Researcher: The target is an ATP-dependent DNA ligase family profile domain-containing protein from Mesorhizobium: MAERLAFIPPMTPKLAAMPPLGDGWIHEVKLDGYRAQVVINGPNDIQVFTKSGADWSPNFAGIVEAARGLEVENAIIDGEAVIVNAAGLPDFNAMQRMVRKDPYAAVLGAFDIMHLNGHDLRDIGCKARREMLFSIIKPNSRIQFSEALPGDAKSIFYLVEQAGLEGVVSKRIDSRYHGGPSSNWVKAKCWKRRPRPQR

The starting nanobody, numbered sequentially, is: QVQLVESGGGLVRTGGSLRLSCAASGSSSSGNSFKWYRQAPGLQREWIATIGREGQVNYASSVEGRFTGSRENEETVYLYLNNLEPEDTAVYYCEVQDVLTFRTYWGQGTQVTVSS

Here is the predicted structure of the unmutated complex.
């Protein structure tokens, strides 16, 4: 029998001024919300953990309900819980205000999977993990797949900035999943979202 | 503005086949995953398939094995409908989600009618 899945310390990106160049990277929107890890041990045993490993399942009941709708034996899914405004943009102030008041308000932008149906996926490449995640995501769900963005790094960063988004997270296509900081994940924040350092 | 236009619907006999197309035009915000839905009169829209940006396809169980999704390019996807039955009669819709802003765009639909 497989052991019950537990919280895994999440992989965290390193900060950079710009997204990395070159073909070995995929780029995703940096969602502005709370890091959330969905741990599924069956339809009646679903937990949602924060980045630090605190069990916030009651605060994310809508995401728990969406995870119950996934047709999996077990899984560990990594993502960002967000509340979106009428323009379709993540609204972090709304997230802070509502996370303890409306457990159905947030959606999960899912971007990685570390375990599926008894298989530990952390030693396969990022692209392969994302393909497995894509295969289980249901439509019209509070759990949504975070697509890789098209184009080169500079064009992506420009478009993300023009859309008013926080930034970009870039991931090495062949990278494995490890808890803690990794240079295989790089975050770049748009200038409009924070004060620029002055020298 | 992103516009989606479905085409390729029509009248076919039971056991027949059709190819539906979905084409996006307008601004540069589309080109990620596309979804196919259908809606029979008086029923809710039913998801049929998701065509990922890299051409991967995920199907609803109700159509698996009979329908095939494919991606021509960043702006155009297809849905091949095979072994059609009268129960497949519906308006078929395409949706794309703007991965930058969580907004979605829908086409006007294309009618598929399957006769006995």
């Amino acid at each position: 029998m497989a052991e019950r899945l537990a919280f895994i310390p999440p992989m965290t990106p390193k900060l950079a001024a710009m997204p990395p160049l070159g073909d070995g990277w995929i780029h995703e929107v940096k969602l502005d919300g709370y890091r959330a890890q969905v741990v599924i041990n069956g339809p009646n045993d679903i937990q949602v953990f924060t980045k630090s490993g605190a069990d916030w399942s009651p605060n994310f009941a809508g995401i728990v309900e969406a995870a119950r709708g996934l047709e999996v034996e077990n899984a560990i899914i990594d993502g960002e819980a967000v509340i979106v405004n009428a323009a379709g943009l993540p609204d972090f102030n709304a997230m802070q205000r509502m996370v303890r008041k409306d457990p159905y308000a947030a959606v999960l932008g899912a971007f990685d999977i570390m375990h599926l149906n008894g298989h530990d996926l952390r030693d396969i490449g990022c692209k392969a993990r994302r393909e497995m995640l894509f295969s289980i995501i249901k439509p019209n769900s509070r759990i949504q797949f975070s697509e890789a963005l098209p184009g080169d790094a500079k064009s992506i960063f420009y478009l993300v900035e023009q859309a008013g988004l926080e930034g970009v997270v870039s991931k090495r296509i062949d990278s494995r999943y490890h808890g803690g900081p990794s240079s295989n994940w790089v975050k770049a924040k748009c200038w409009k979202r924070r004060p620029r350092p002055q020298r | 503005q992103v516009q989606l236009v479905e085409s390729g619907g029509g009248l076919v006999r039971t056991g027949g086949s059709l190819r539906l197309s979905c084409a996006a035009s307008g601004s540069s915000s589309s080109g990620n995953s596309f979804k196919w839905y259908r809606q029979a009169p008086g029923l809710q829209r039913e998801w049929i398939a998701t065509i990922g940006r890299e051409g991967q396809v995920n199907y609803a169980s109700s159509v698996e094995g009979r329908f095939t999704g494919s991606r021509e390019n960043e702006e155009t996807v297809y849905l091949y409908l095979n072994n059609l039955e009268p129960e497949d009669t519906a308006v078929y819709y395409c949706e794309v989600q703007d991965v930058l802003t969580f907004r979605t765009y829908w086409g006007q639909g294309t009618q598929v009618t399957v006769s006995s």

Modeller: All structures and binding changes here are computed predictions, not measurements.

Researcher: What does L100K do? The binder's L100, in CDR3, rests against the target's L149 and L165.

Modeller: It brings a large predicted loss. No reliable pose emerges, probably because lysine puts a charge among hydrophobic side chains.

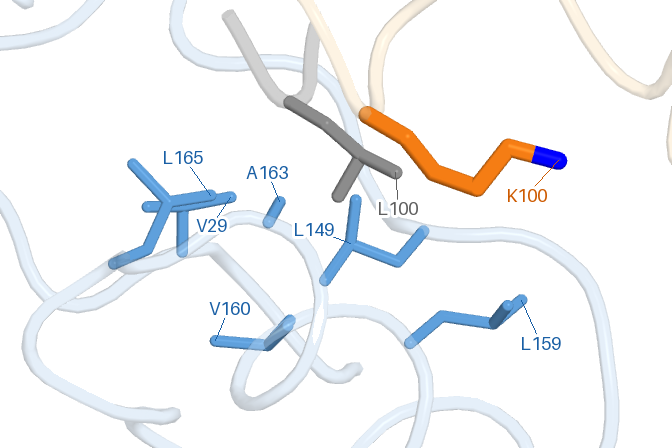
L100K near target L149 and L165, with the old side chain gray, the new one orange and target residues blue. In every panel, a dashed line is a polar contact in that particular model; the text counts only contacts that most of the models share.

Researcher: And F102H? This CDR3 phenylalanine touches target L31, V82, V84, G88 and Q144, and its backbone hydrogen-bonds to G88's.

Modeller: Predicted binding is essentially unchanged, and the reference stays. Histidine holds no lasting contact, and the binder's N58 and Q97 lose hydrogen bonds, while its L100 reaches target A163. The contacts don't explain this tolerance.

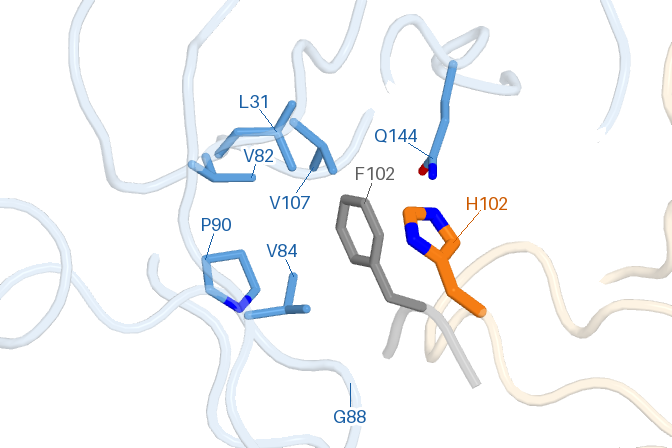
F102H with target L31, V82, V84, G88 and Q144.

Researcher: What about F102V, at the same site?

Modeller: That is a predicted loss. Valine touches only G88, and the binder's V99 and L100 lose hold of target E147 and L149, respectively. A ring may support this loop better than a short, branched side chain.

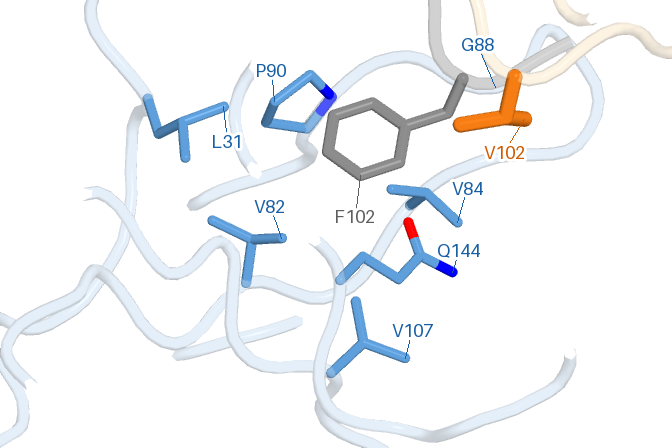
F102V with target V82, V84 and G88.

Researcher: In CDR2, R53 lies against target P150. How does R53K fare?

Modeller: A loss is predicted. Lysine shifts to A148, hydrogen-bonding to its backbone, while the binder's V99 leaves E147. The charge is the same, so the side chain's shape may be responsible.

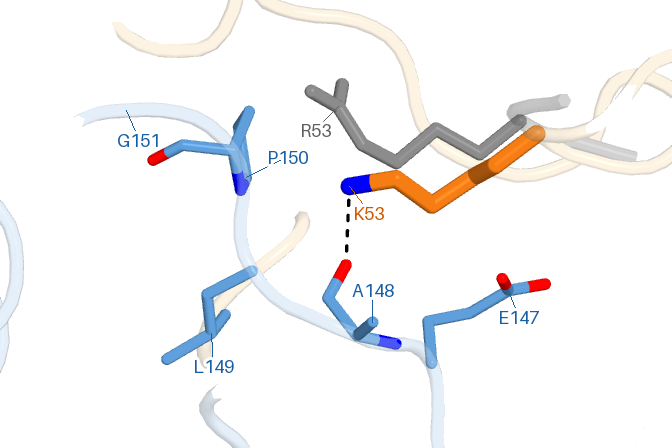
R53K beside target A148 and P150.

Researcher: S33, in CDR1, touches and hydrogen-bonds to target E147. What happens with S33P?

Modeller: The variant shows a predicted loss. Proline still touches E147 but cannot donate a hydrogen bond, a likely cause. The backbone bond from the binder's F102 to G88 also disappears.

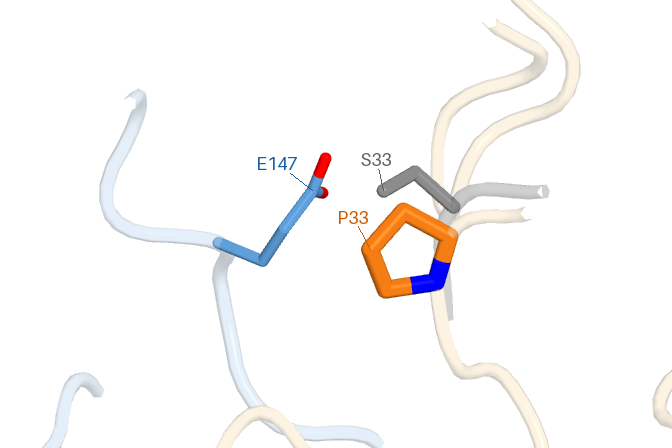
S33P beside target E147.

Researcher: And S33L in place of that serine?

Modeller: This too is a predicted loss. Leucine meets target F134 and F145 instead, which apparently cannot make up for the bond to E147.

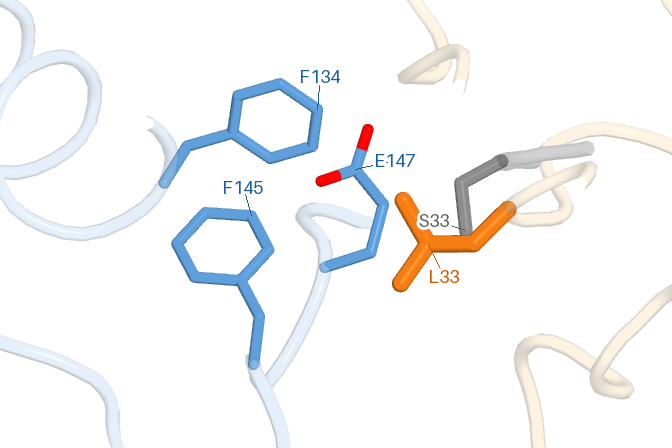
S33L with target F134, F145 and E147.

Researcher: How about S33N?

Modeller: The prediction is level with the reference, which keeps serine. Asparagine preserves the hydrogen bond to E147, suggesting that a donor is what matters here.

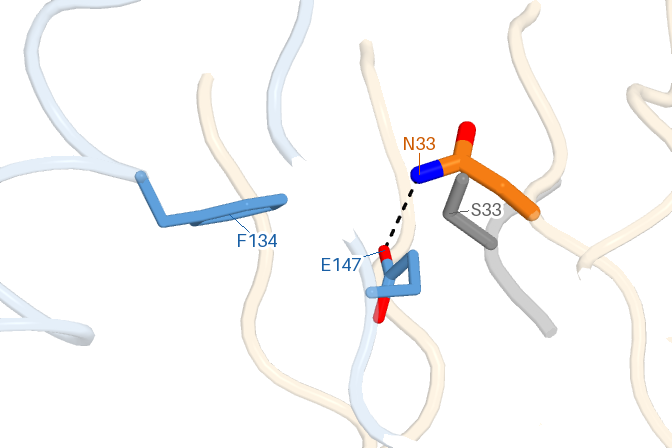
S33N with target F134 and E147.

Researcher: S28, also in CDR1, has no lasting contact with the target. What does S28I do?

Modeller: It gives a predicted loss. Isoleucine makes no contact either, yet CDR3 loses its interactions with target L149 and A87 and its backbone bond to G88. The effect seems indirect.

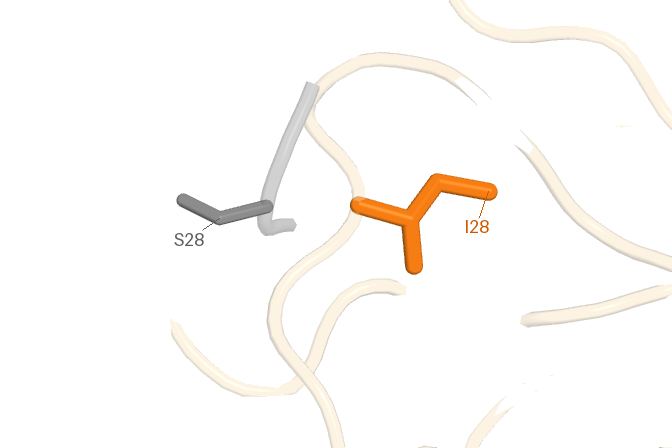
S28I, with the old binder overlaid on the new pose and no target residue close enough to draw.

Researcher: And S28T at that position?

Modeller: It gives a predicted gain and becomes the reference. Threonine also stays off the target, so contacts offer no explanation. Adding a branch while keeping the hydroxyl might suit the loop's shape.

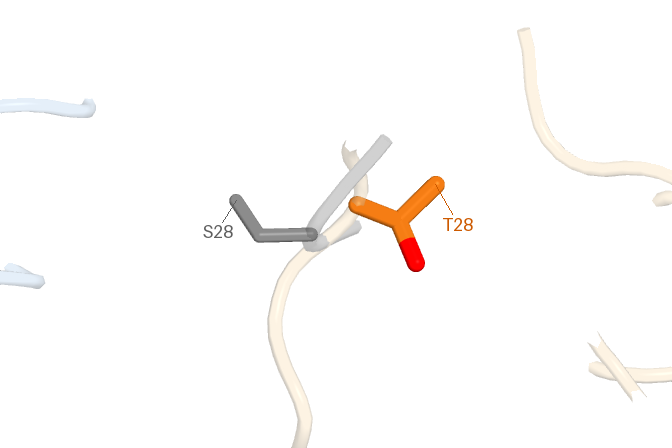
S28T, with the old binder overlaid on the new pose and no target residue close enough to draw.

Researcher: In this reference, CDR2's N58 sits against target F134. What comes of N58I?

Modeller: A predicted loss. Isoleucine only grazes F134, S135 and I137. The binder's R53 loses a backbone bond to E147, and its E54 approaches the like-charged target E131. A polar side chain may seat CDR2 better.

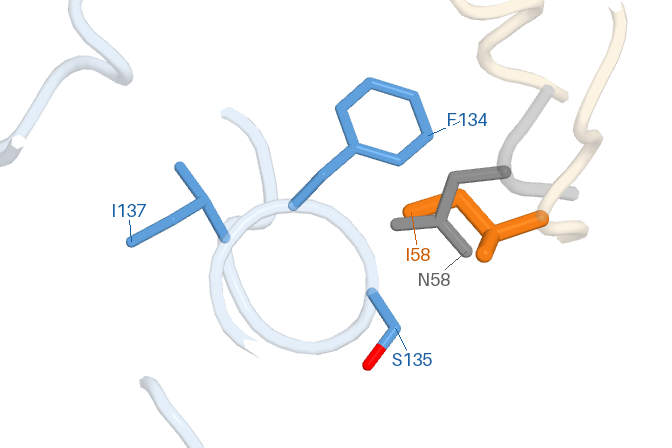
N58I with target F134, S135 and I137.

Researcher: CDR3's V99 contacts target E147 and L149. What about V99I?

Modeller: The model predicts a loss. Isoleucine keeps L149 but trades E147 for P150. The binder's E54 forms a salt bridge with K127 yet also nears E131, so the extra bulk may shift the fit.

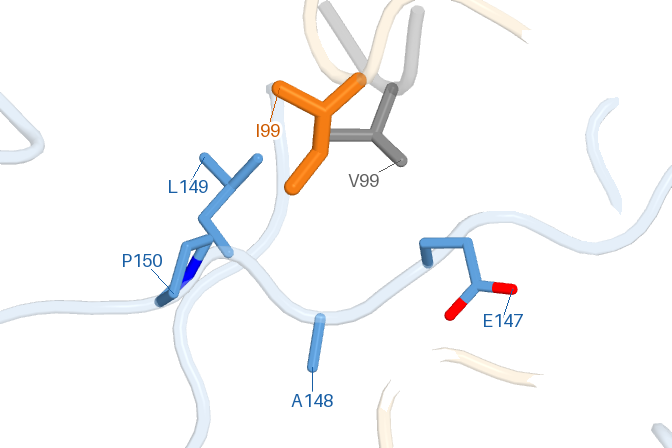
V99I with target E147, L149 and P150.

Researcher: T50, in CDR2, leans on target F134. How does T50V compare?

Modeller: The predicted loss is large. Valine still meets F134, while the binder's N58 loses it and framework Y37 picks up target N140. Since the shapes are so similar, the hydroxyl may matter, though the contacts don't show how.

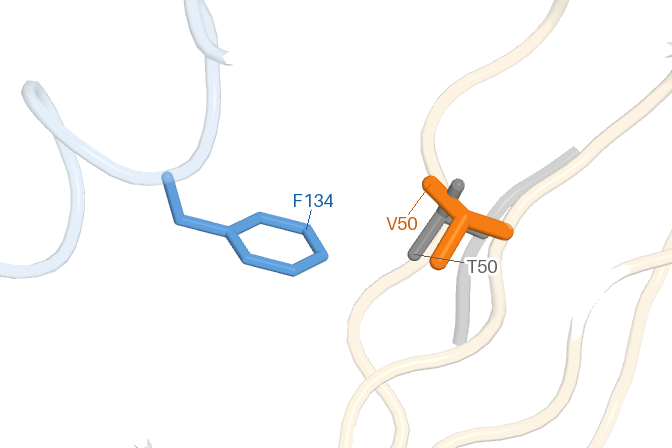
T50V beside target F134.

Researcher: CDR1's G31 just brushes target P150. What does G31M do?

Modeller: It causes a large predicted loss. Methionine finds no lasting partner. Contacts rearrange across the binder's loops, with N32 reaching E147, R53 losing its backbone bond there and N58 leaving F134. The loop may need glycine's flexibility.

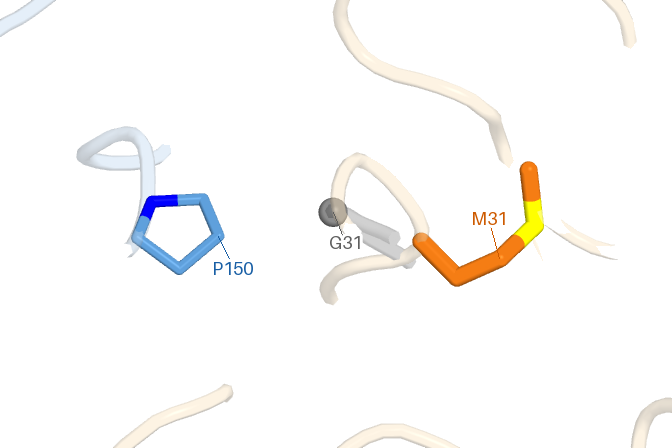
G31M near target P150.

Researcher: And G31F?

Modeller: Also a predicted loss, though a smaller one. The ring finds no partner, and the binder's N32 again reaches E147 while V99 leaves it. That fits a preference for glycine, but bulk alone cannot explain why methionine fares worse.

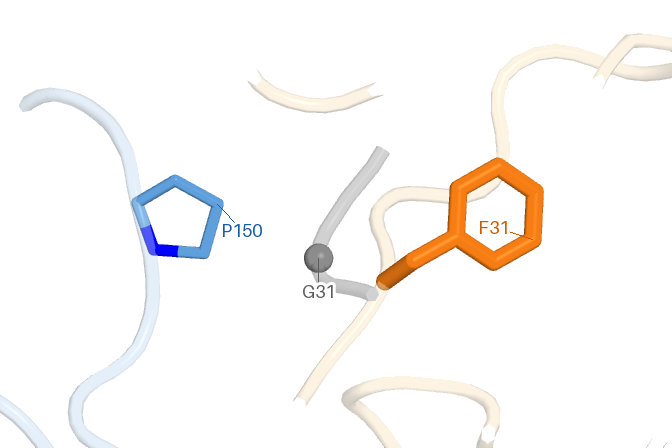
G31F near target P150.

Researcher: G52, in CDR2, lightly touches target F134 and E147. What about G52E?

Modeller: A large loss is predicted, with no dependable pose. Glutamate probably crowds a tight space and brings its negative charge close to E147's.

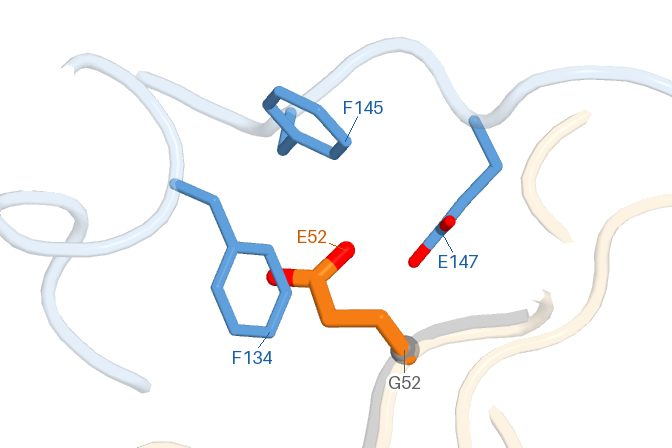
G52E, overlaid on the earlier design's pose, with target F134, F145 and E147.

Researcher: Nearby, the binder's E54 skims target A148. How does E54F do?

Modeller: It comes out as a predicted loss. The ring settles against A148, but an acid probably better suits the neighboring target K127 and R130.

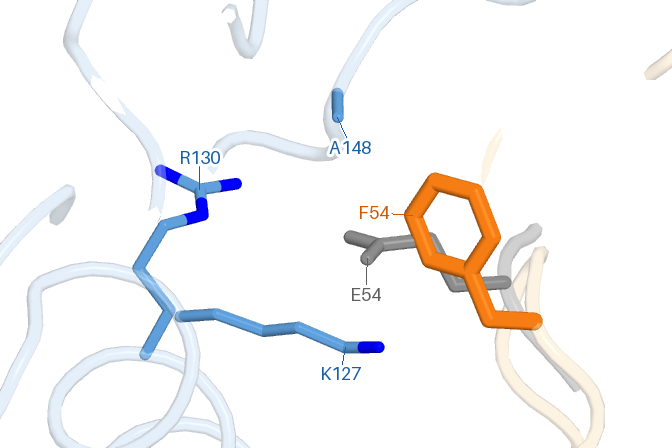
E54F with target K127, R130 and A148.

Researcher: The binder's R53 now touches target E147 and P150, with a backbone hydrogen bond to E147. What does R53T do?

Modeller: It yields a large predicted gain and becomes the reference. Threonine gives up P150, keeps the backbone bond, and adds hydrogen bonds to E147 and to A148's backbone. The binder's N58 also gains S135. Lysine bonded to A148 too, so the likely advantage is a short hydroxyl side chain that engages E147 as well.

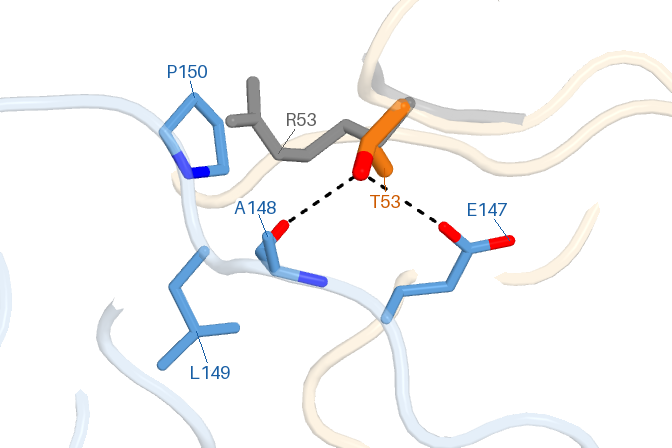
R53T with target E147, A148 and P150.

Researcher: What about L100F? The binder's leucine still contacts target L149 and L165.

Modeller: No real change is predicted, so leucine stays. The ring keeps those partners and reaches V29, L159, V160 and A163, but the binder's E54 loses a salt bridge with R130. The effects may cancel.

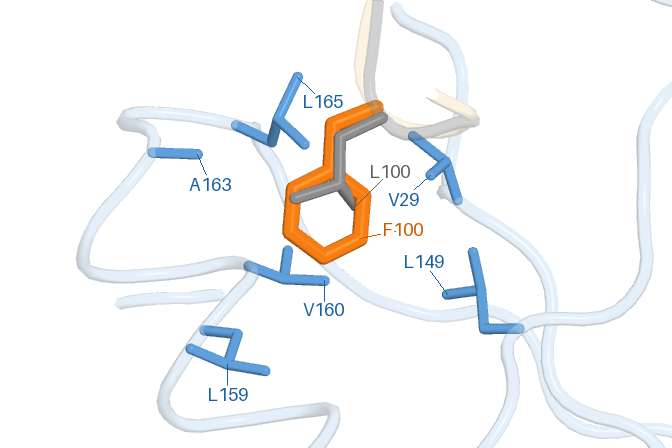
L100F among target V29, L149, L159, V160, A163 and L165.

Researcher: Which design is best overall?

Modeller: S28T+R53T, with a confidently modelled interface and a large predicted gain over the start: QVQLVESGGGLVRTGGSLRLSCAASGSTSSGNSFKWYRQAPGLQREWIATIGTEGQVNYASSVEGRFTGSRENEETVYLYLNNLEPEDTAVYYCEVQDVLTFRTYWGQGTQVTVSS

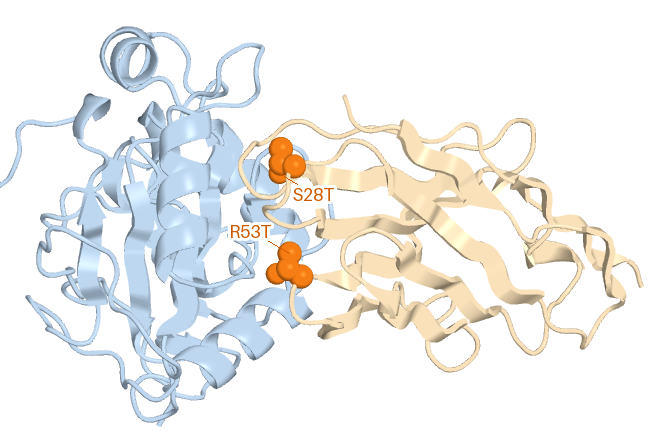
The final complex, with the target pale blue, the binder pale orange and the edited side chains as orange spheres.

Researcher: What does this target want from a binder?

Modeller: The predictions favor hydrogen-bond donors around target E147: serine or asparagine at binder position 33, and threonine at 53, which also bonds to A148's backbone. In the rest of CDR2, they favor T50 and N58 against target F134, with N58 bonding to the nearby backbone, and an acidic E54 facing K127 and R130.

In CDR3, they favor valine at 99 and leucine or phenylalanine at 100, against the hydrophobic patch around target L149. F102 covers the patch around V82 and V84, although histidine is tolerated. Away from the interface, threonine is preferred at 28.

The predictions argue against lysine at 100, valine at 102, bulky replacements for G31 or G52, and swapping the polar residues at 28, 33, 50, 54 or 58 for hydrophobic ones. Even conservative edits such as T50V, R53K and V99I bring predicted losses, and a broader contact surface alone need not bring a gain.